# Mutational analysis of a nanobody against a TetR family regulator

The target is a TetR family transcriptional regulator from Pseudomonadota.

Target sequence: MAKTHPDVRQESRSDRVRTQILETASGLFYRNGVRAVGMEQIVAESGIAKTTIYRHFETKDALIEAFLQKEDAEFWAQWDAVVGDASGLEALDRLSLWIGNRVRRDGYRGCPQLNLAAEYADESHPARIVARAHKAEMFRRLSLLCAGQGGTDADEQAMRIALFFDGVFMSGGRLNDRDAPELVRRAVRRLAAP

Starting nanobody (VHH), numbered sequentially along the chain: QLQLVETGGGLVKPGGSLRLSCVVSGFPFSNAQMAWVRQAPGKELEWVSSIFVEIGVTYYEDSVKGRFTISTDNAKNTLYLQMSSLKPEDTAVYYCARLIAGPKYYIIYHWGQGTQVTVSS

Backbone model:
């Protein structure tokens, strides 16, 4: 159920420093890939001393994990806003139009979860666990939207749509000069058909 | 480098109207979740309204629904709050804010210096 309004809170000073570190690191990680970004770059860009960064994030892996958790939370917040009270094919249409527009945003460089998975072969890496959970949650949500009732057809439809969305997220700018929202909507409609 | 500059506050009589503006720079405005929050004297910050700029979805605190309208001009990186049917209870400093999603709630990440709204006879 969508909330009638967001729960919004002010942070403590310590929490603001943590958020600043994470916002800076997230920008660098997304633009450059996580392997290419050293702690020295985060220090330089944030102006926050390395010792302070490590006080909030014990390791670079912890910071990478937090980056994906932040991206996950932001994605679902927007997904929920897009879907609203819609269900079934109406919800799928709204999501399709949104995703088609999303991949044409300035600076869009693919799904951060898939980008991370491509950089790390180790499935037990904490950030890989976040990425896997993110995609499992997407499948779960799509299965509910595809179900008029439970069943293997809804799960199969949801998996086809999930894989198609991954392809759209990773389209590499190929959709920038197309009617991507309508293209995605039409494709999803076909994938959702019995 | 990130800047949020609020304007448009002032003194109005009950039943009056004001339009608050907030010019934003230093982050991608069209991708942001933006909000108006307010703080009355001796009270904690209160969320008033928010908008997912990209998709235009808006939310309002119950006491302002039907009286306040949040909107954007994305070409000018500007957030607005149109306030009408103002009440003395609306007296507060109003802040323009960027929200970010947390695990359970939204976090006010940045806000401006605020603009005073006073509703009084």
């Amino acid at each position: 159920m969508a909330k009638t309004h967001p729960d919004v809170r002010q942070e403590s000073r310590s929490d603001r420093v943590r958020t600043q570190i994470l916002e800076t690191a997230s920008g660098l990680f997304y633009r450059n890939g996580v392997r290419a970004v050293g702690m020295e770059q985060i220090v330089a860009e944030s102006g926050i001393a390395k010792t302070t960064i490590y006080r909030h994030f014990e390791t670079k892996d912890a910071l990478i994990e937090a980056f994906l958790q932040k991206e996950d939370a932001e994605f679902w917040a927007q997904w929920d806003a897009v879907v609203g009270d819609a269900s079934g094919l109406e919800a799928l249409d709204r999501l399709s139009l949104w995703i088609g527009n999303r991949v044409r945003r300035d600076g869009y460089r693919g799904c951060p979860q898939l980008n991370l998975a491509a950089e790390y072969a180790d499935e037990s890496h904490p950030a890989r666990i976040v990425a896997r959970a993110h995609k499992a949650e997407m499948f779960r949500r799509l299965s509910l939207l595809c179900a008029g009732q439970g069943g293997t057809d809804a799960d199969e439809q949801a998996m086809r749509i999930a894989l198609f969305f991954d392809g759209v997220f990773m389209s590499g700018g190929r959709l920038n000069d197309r009617d991507a929202p309508e293209l995605v909507r039409r494709a999803v409609r076909r994938l959702a058909a019995p | 480098q990130l800047q949020l500059v609020e304007t448009g506050g002032g003194l109005v009589k009950p039943g009056g109207s004001l339009r608050l503006s907030c010019v934003v720079s230093g982050f991608p405005f069209s991708n942001a979740q933006m909000a108006w929050v307010r703080q009355a004297p001796g009270k904690e910050l209160e969320w008033v309204s928010s908008i997912f700029v990209e998709i235009g979805v808006t939310y309002y605190e119950d006491s302002v629904k039907g009286r306040f309208t949040i909107s954007t001009d994305n070409a000018k990186n500007t957030l607005y709050l149109q306030m009408s049917s103002l009440k003395p209870e609306d007296t507060a400093v109003y802040y323009c804010a960027r929200l970010i999603a947390g695990p359970k709630y939204y976090i006010i990440y940045h806000w401006g210096q605020g603009t005073q709204v006073t509703v009084s006879s």

All structures and effects described here are computed predictions, and none has been tested by experiment.

(1) Tyr109Leu changes a CDR3 residue that rests against the target's helical residues Thr19 and Glu23. The mutation is predicted to be neutral, and the starting design remains the running best. Leucine reaches Glu23 but not Thr19. Binder Arg98 also loses its salt bridge to Glu23, and binder Ile108 its contacts with target Arg9, with no evident penalty.

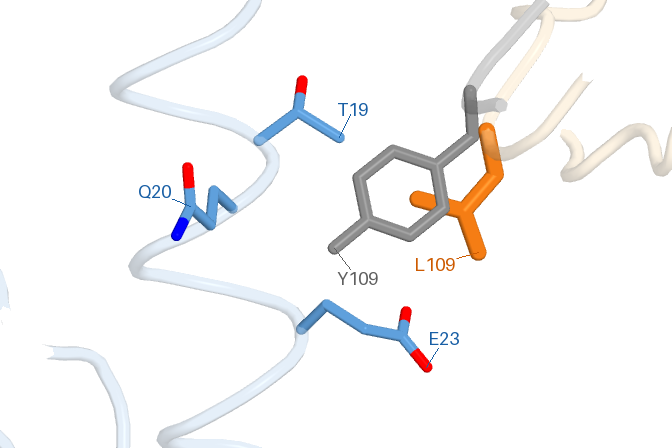
Tyr109Leu near target Thr19, Gln20 and Glu23, with the old side chain gray, the new one orange and target residues blue. Here and below, any dashes link polar atoms that lie close in one sampled model; the text follows the consensus of the predictions, so the two can differ.

(2) Tyr59Gln replaces a CDR2 ring lying against target Thr4 and Pro6. Predicted affinity is essentially unchanged, and the mutation is not kept. Glutamine contacts target Ala81 instead, while binder Ile55 loses Ala81 and Val82. The ring appears dispensable.

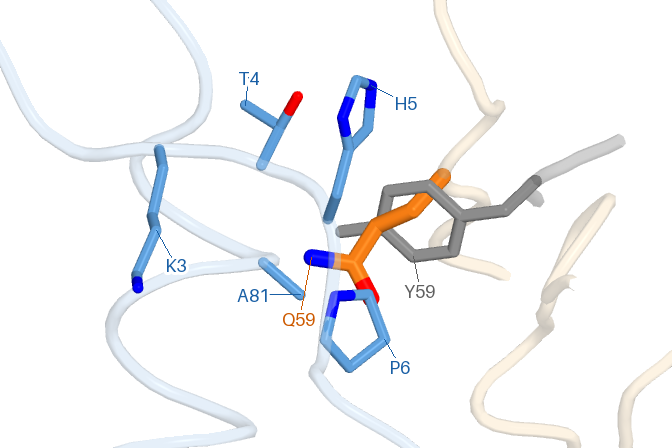
Tyr59Gln with target Lys3 to Pro6 and Ala81.

(3) Ser50Lys lengthens a CDR2 residue that only grazes target Pro6. Predicted affinity falls, so serine stays. Lysine adds no substantial contact, and three interactions disappear: binder Tyr59 with Pro6, binder Leu99 with target Val8, and the backbone hydrogen bond of binder Tyr106 with target Asp7. A long, charged side chain may unsettle the target's N-terminal loop.

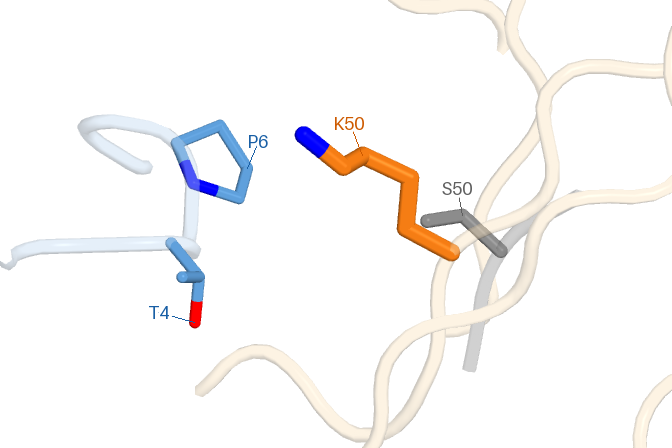
Ser50Lys beside target Thr4 and Pro6.

(4) Glu54Tyr/Ile107Asn/Ile108Glu alters CDR2 and CDR3. Glu54 forms a salt bridge with target Arg105, Ile107 contacts target Glu11, and Ile108 lies against target Val8 and Arg9, pairing with the latter's backbone. Predicted affinity falls sharply, and the variant is discarded. No reliable binding geometry emerges. Making two hydrophobic CDR3 residues polar is a plausible cause, but the three effects cannot be separated.

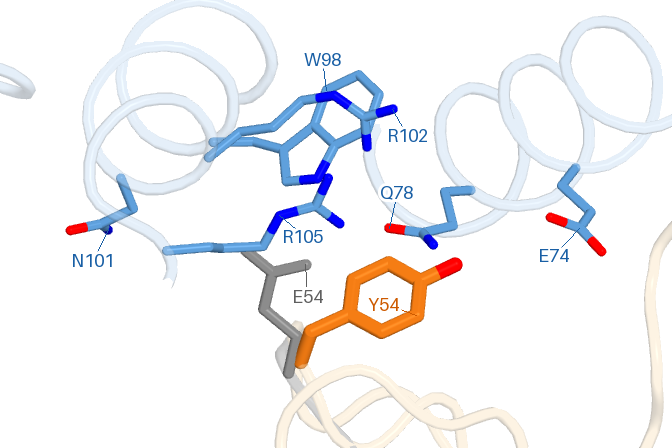
Glu54Tyr, overlaid on the earlier design's pose, with target Gln78, Trp98, Arg102 and Arg105.

(5) Asn31Glu places an acid in CDR1, where asparagine contacts target Arg105. The variant outperforms the starting design in silico and becomes the running best. Glutamate only brushes target Gln78, Arg105 and Asp106, so direct contacts do not explain the gain. Longer-range attraction to the arginine may contribute.

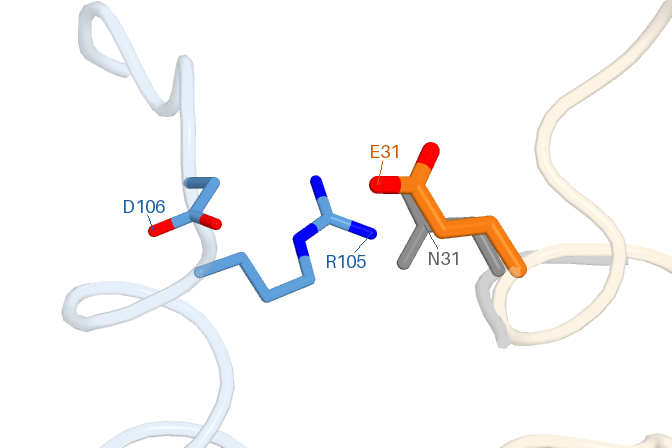
Asn31Glu with target Arg105 and Asp106.

(6) Tyr109Leu, now alongside Glu31, again removes the ring that touches target Thr19 and Glu23. Predicted affinity rises, and the mutation is carried forward. Leucine retains only Glu23, just as in variant 1, so its contacts do not account for the different result. Its value may depend on the surrounding sequence.

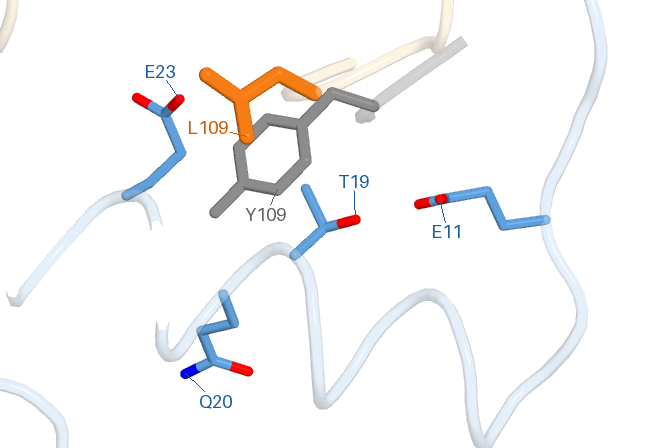
Tyr109Leu with target Glu11, Thr19, Gln20 and Glu23.

(7) Glu31Gln/Val57Phe neutralizes Glu31, which in the running best forms a salt bridge with target Arg105, and enlarges a CDR2 valine touching target Ala81. The pair is predicted to be strongly deleterious and is dropped. The nanobody cannot be placed with confidence. Loss of the charge, crowding at Ala81 or both could be responsible.

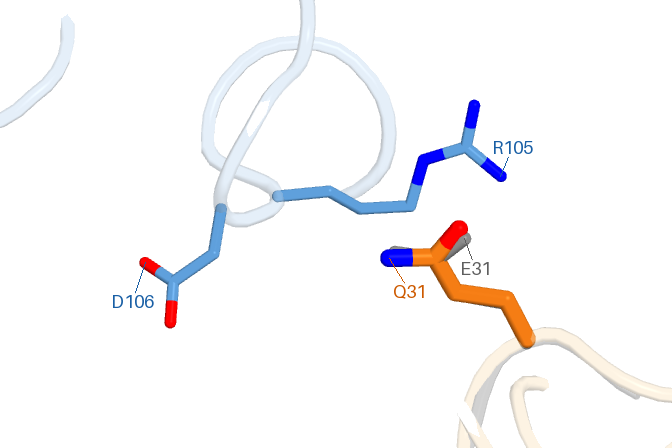
Glu31Gln beside target Arg105 and Asp106.

(8) Phe52Tyr/Tyr106Phe/Leu109Met makes three conservative exchanges. Phe52 covers target Ala77, Gln78 and Ala81, and Leu109 touches target Glu23. Tyr106 contacts target Pro6, Val8 and Ala77 while pairing with the backbone of Asp7 and Arg9. The variant underperforms in silico and is not retained. Phe106 preserves those interactions and Met109 adds target Thr19, but Tyr52 loses Ala77. The added hydroxyl may fit poorly against the helix, although its effect is not isolated.

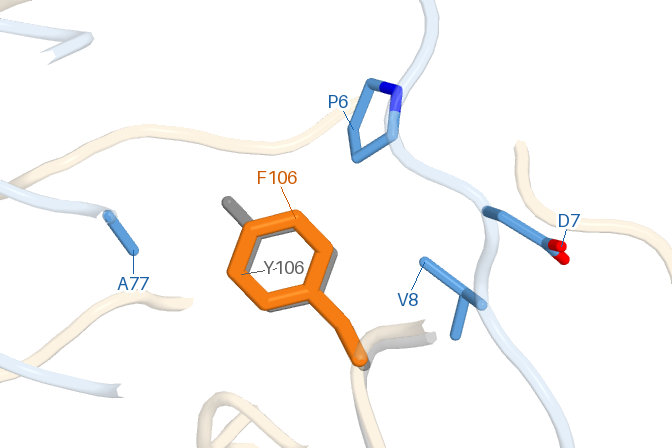
Tyr106Phe with target Pro6, Asp7, Val8 and Ala77.

(9) Glu54Tyr alone replaces a glutamate that now only skims target Gln78, Trp98, Arg102 and Arg105. Predicted affinity is lower, and Glu54 stays. Yet tyrosine contacts target Asn101 and Arg105 and hydrogen-bonds to the Asn101 backbone. Binder Ile55 also gains target Trp98, and binder Ile108 recovers its backbone bond to target Arg9. These additions do not explain the decline, which may reflect the loss of negative charge near two arginines.

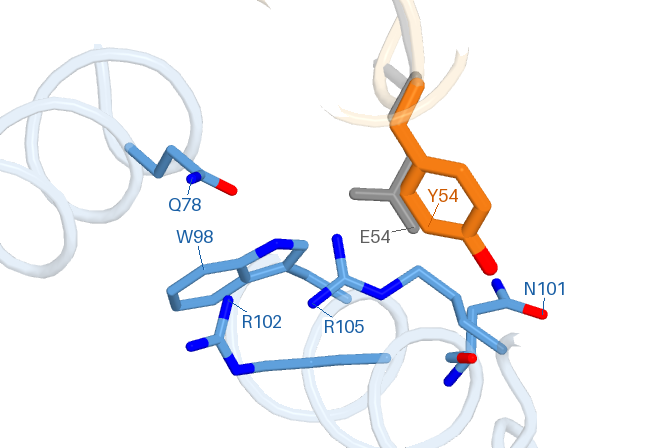
Glu54Tyr among target Gln78, Trp98, Asn101, Arg102 and Arg105.

(10) Glu31Tyr/Phe52Trp/Ile107Leu changes the acid paired with target Arg105, the ring over target Ala77, Gln78 and Ala81, and the residue touching target Glu11. Predicted affinity is far lower, and the running best stands. All three positions keep their packing partners, and Tyr31 hydrogen-bonds to the backbone of target Asp106, but the salt bridge is gone. That loss may matter, as may the bulk of tryptophan or the altered branching at 107.

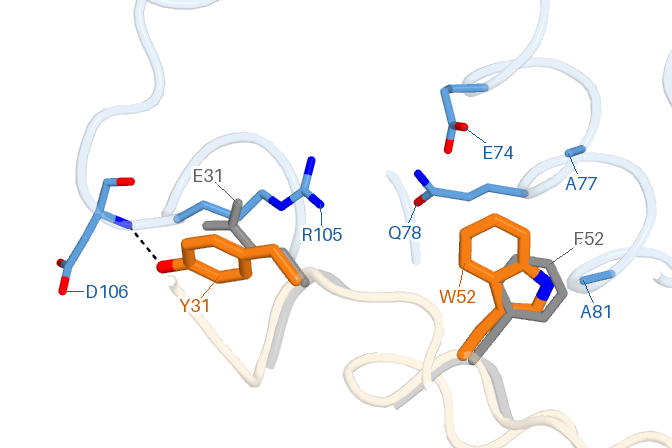
Phe52Trp and Glu31Tyr with target Ala77, Gln78, Ala81, Arg105 and Asp106.

(11) Tyr106Phe by itself removes the hydroxyl from the ring contacting target Pro6, Val8 and Ala77. It is predicted to be neutral and is not adopted. Packing and backbone pairing persist, and binder Ala101 gains a backbone hydrogen bond to target Glu74. The hydroxyl seems unnecessary, which points to position 52 or 109 for the decline in variant 8.

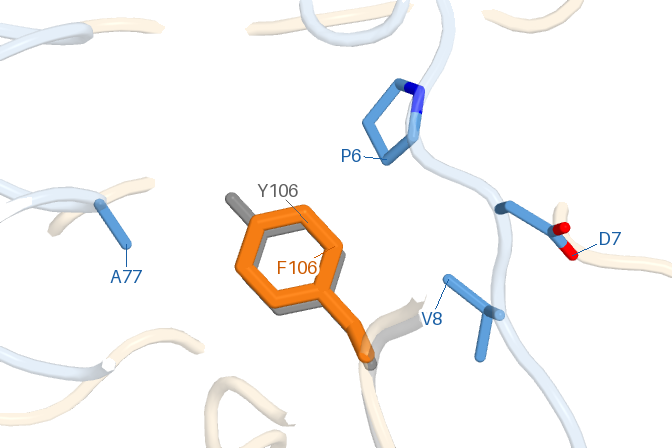
Tyr106Phe beside target Pro6 to Val8 and Ala77.

(12) Ile100Leu/Ile107Val reshapes two CDR3 side chains. Ile100 has only marginal contact with target Thr19, Glu23 and Glu74, while Ile107 lies against target Glu11. The pair is predicted to be beneficial, and both mutations enter the running best. Leu100 settles against target Lys70 and Glu74, and Val107 keeps Glu11. Leucine's shape may better suit the aliphatic stems of those charged helical residues, although either mutation could contribute.

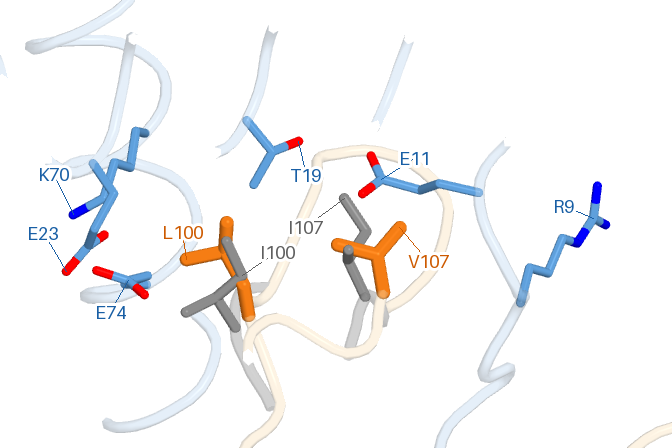
Ile100Leu/Ile107Val with target Glu11, Thr19, Glu23, Lys70 and Glu74.

(13) Phe52Met/Leu99Arg/Ile108Pro replaces the ring on target Ala77, Gln78 and Ala81, together with two aliphatic residues contacting target Val8. Predicted affinity falls steeply, and none of the mutations is kept. The modelled complex is too uncertain to assign contacts. Arginine would bring charge to a nonpolar contact, proline would restrict the backbone and remove an amide hydrogen, and methionine lacks a flat ring. Any of these could be damaging.

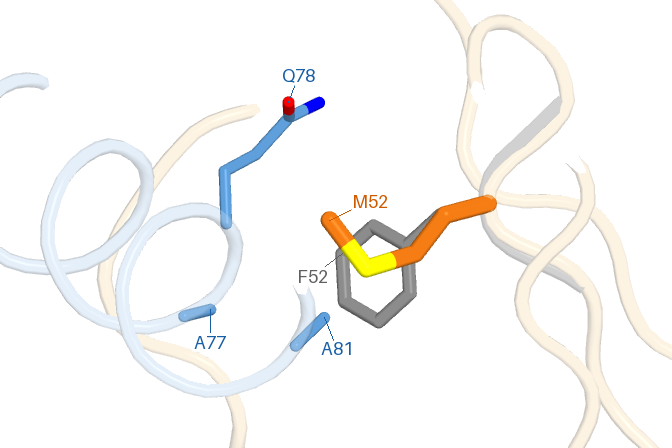
Phe52Met, overlaid on the earlier design's pose, with target Ala77, Gln78 and Ala81.

(14) Glu31Arg/Phe52Tyr/Val107Ile reverses the charge paired with target Arg105, adds a hydroxyl to the ring over target Ala77, Gln78 and Ala81, and restores isoleucine beside target Glu11. The variant greatly underperforms in silico and is set aside. It yields no dependable bound structure. Repulsion between binder Arg31 and target Arg105 is a reasonable inference, though Tyr52 also appears in the unfavorable variant 8.

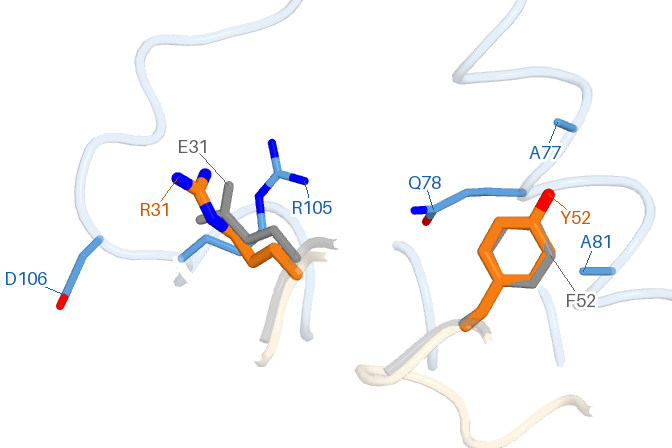
Phe52Tyr and Glu31Arg with target Ala77, Gln78, Ala81, Arg105 and Asp106.

(15) Tyr106Phe/Val107Ile alters adjacent CDR3 residues, the first touching target Pro6 to Val8 and Ala77, the second target Glu11. Predicted affinity holds steady, and the running best is unchanged. Phe106 loses its packing against target Asp7 but retains both backbone bonds, while Ile107 adds target Thr19. This tolerance suggests that Leu100 matters more than Val107 in variant 12.

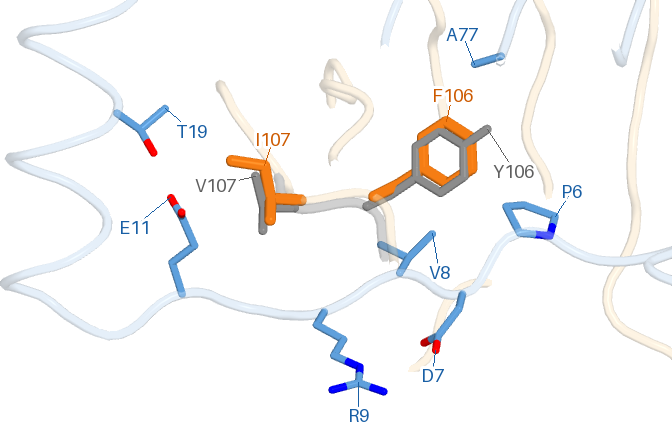
Tyr106Phe/Val107Ile with target Pro6 to Arg9, Glu11, Thr19 and Ala77.

(16) Gly56Asp/Gly102Leu/Lys104Gly changes peripheral positions in CDR2 and CDR3. Gly56 and Lys104 have no persistent target contact, and Gly102 merely grazes target Ala73. Predicted affinity is higher, and all three mutations are kept. Asp56 makes no stable contact, Leu102 still only grazes Ala73, and Gly104 lightly touches target Asp7, so the contacts leave the gain unexplained. Altered loop conformation or a more negative net charge may be involved.

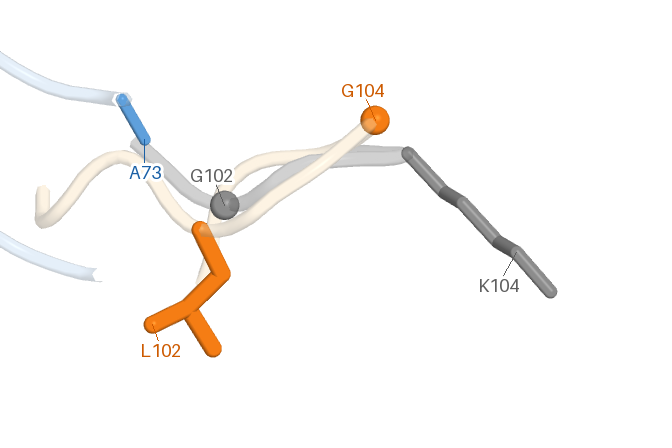
Gly102Leu and Lys104Gly with target Ala73.

The best design overall carries Asn31Glu/Gly56Asp/Ile100Leu/Gly102Leu/Lys104Gly/Ile107Val/Tyr109Leu. Its predicted affinity is far higher than that of the starting nanobody, and its interface is modelled with confidence.

Final sequence: QLQLVETGGGLVKPGGSLRLSCVVSGFPFSEAQMAWVRQAPGKELEWVSSIFVEIDVTYYEDSVKGRFTISTDNAKNTLYLQMSSLKPEDTAVYYCARLLALPGYYVILHWGQGTQVTVSS

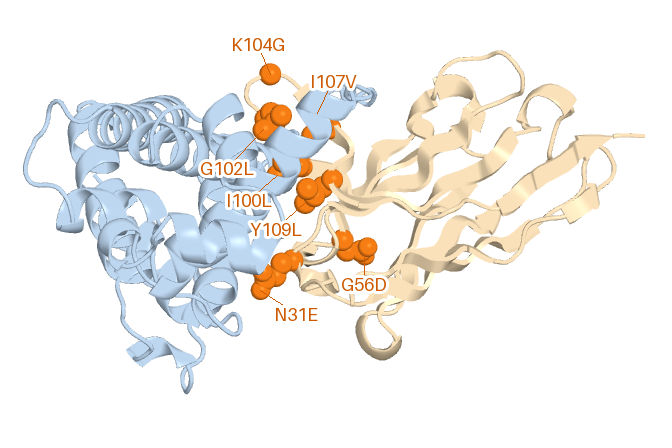
The final complex, with the target pale blue, the binder pale orange and side chains that differ from the start as orange spheres.

The predictions favor a binder that holds the target's N-terminal loop and the neighboring helices together. Binder position 106 pairs with the backbone of target Asp7 and Arg9 and accepts tyrosine or phenylalanine, while the binder's hydrophobic Trp47, Leu99 and Ile108 gather around target Val8. On the helix, the favored binder residues are phenylalanine at 52, aliphatic side chains at 55 and 57 against target Ala81, and leucine at 100 against target Lys70 and Glu74. Binder Arg98 and Leu109 meet target Glu23, and position 107 accepts valine or isoleucine. Glutamate is preferred at binder positions 31 and 54, near target Arg105.

The predictions disfavor lysine at binder position 50 and tyrosine at 54, even though the latter adds contacts. Evidence from combined mutations, which is less certain, also argues against removing the acid at 31, enlarging 52 or 57, and introducing charge or proline among the residues around target Val8.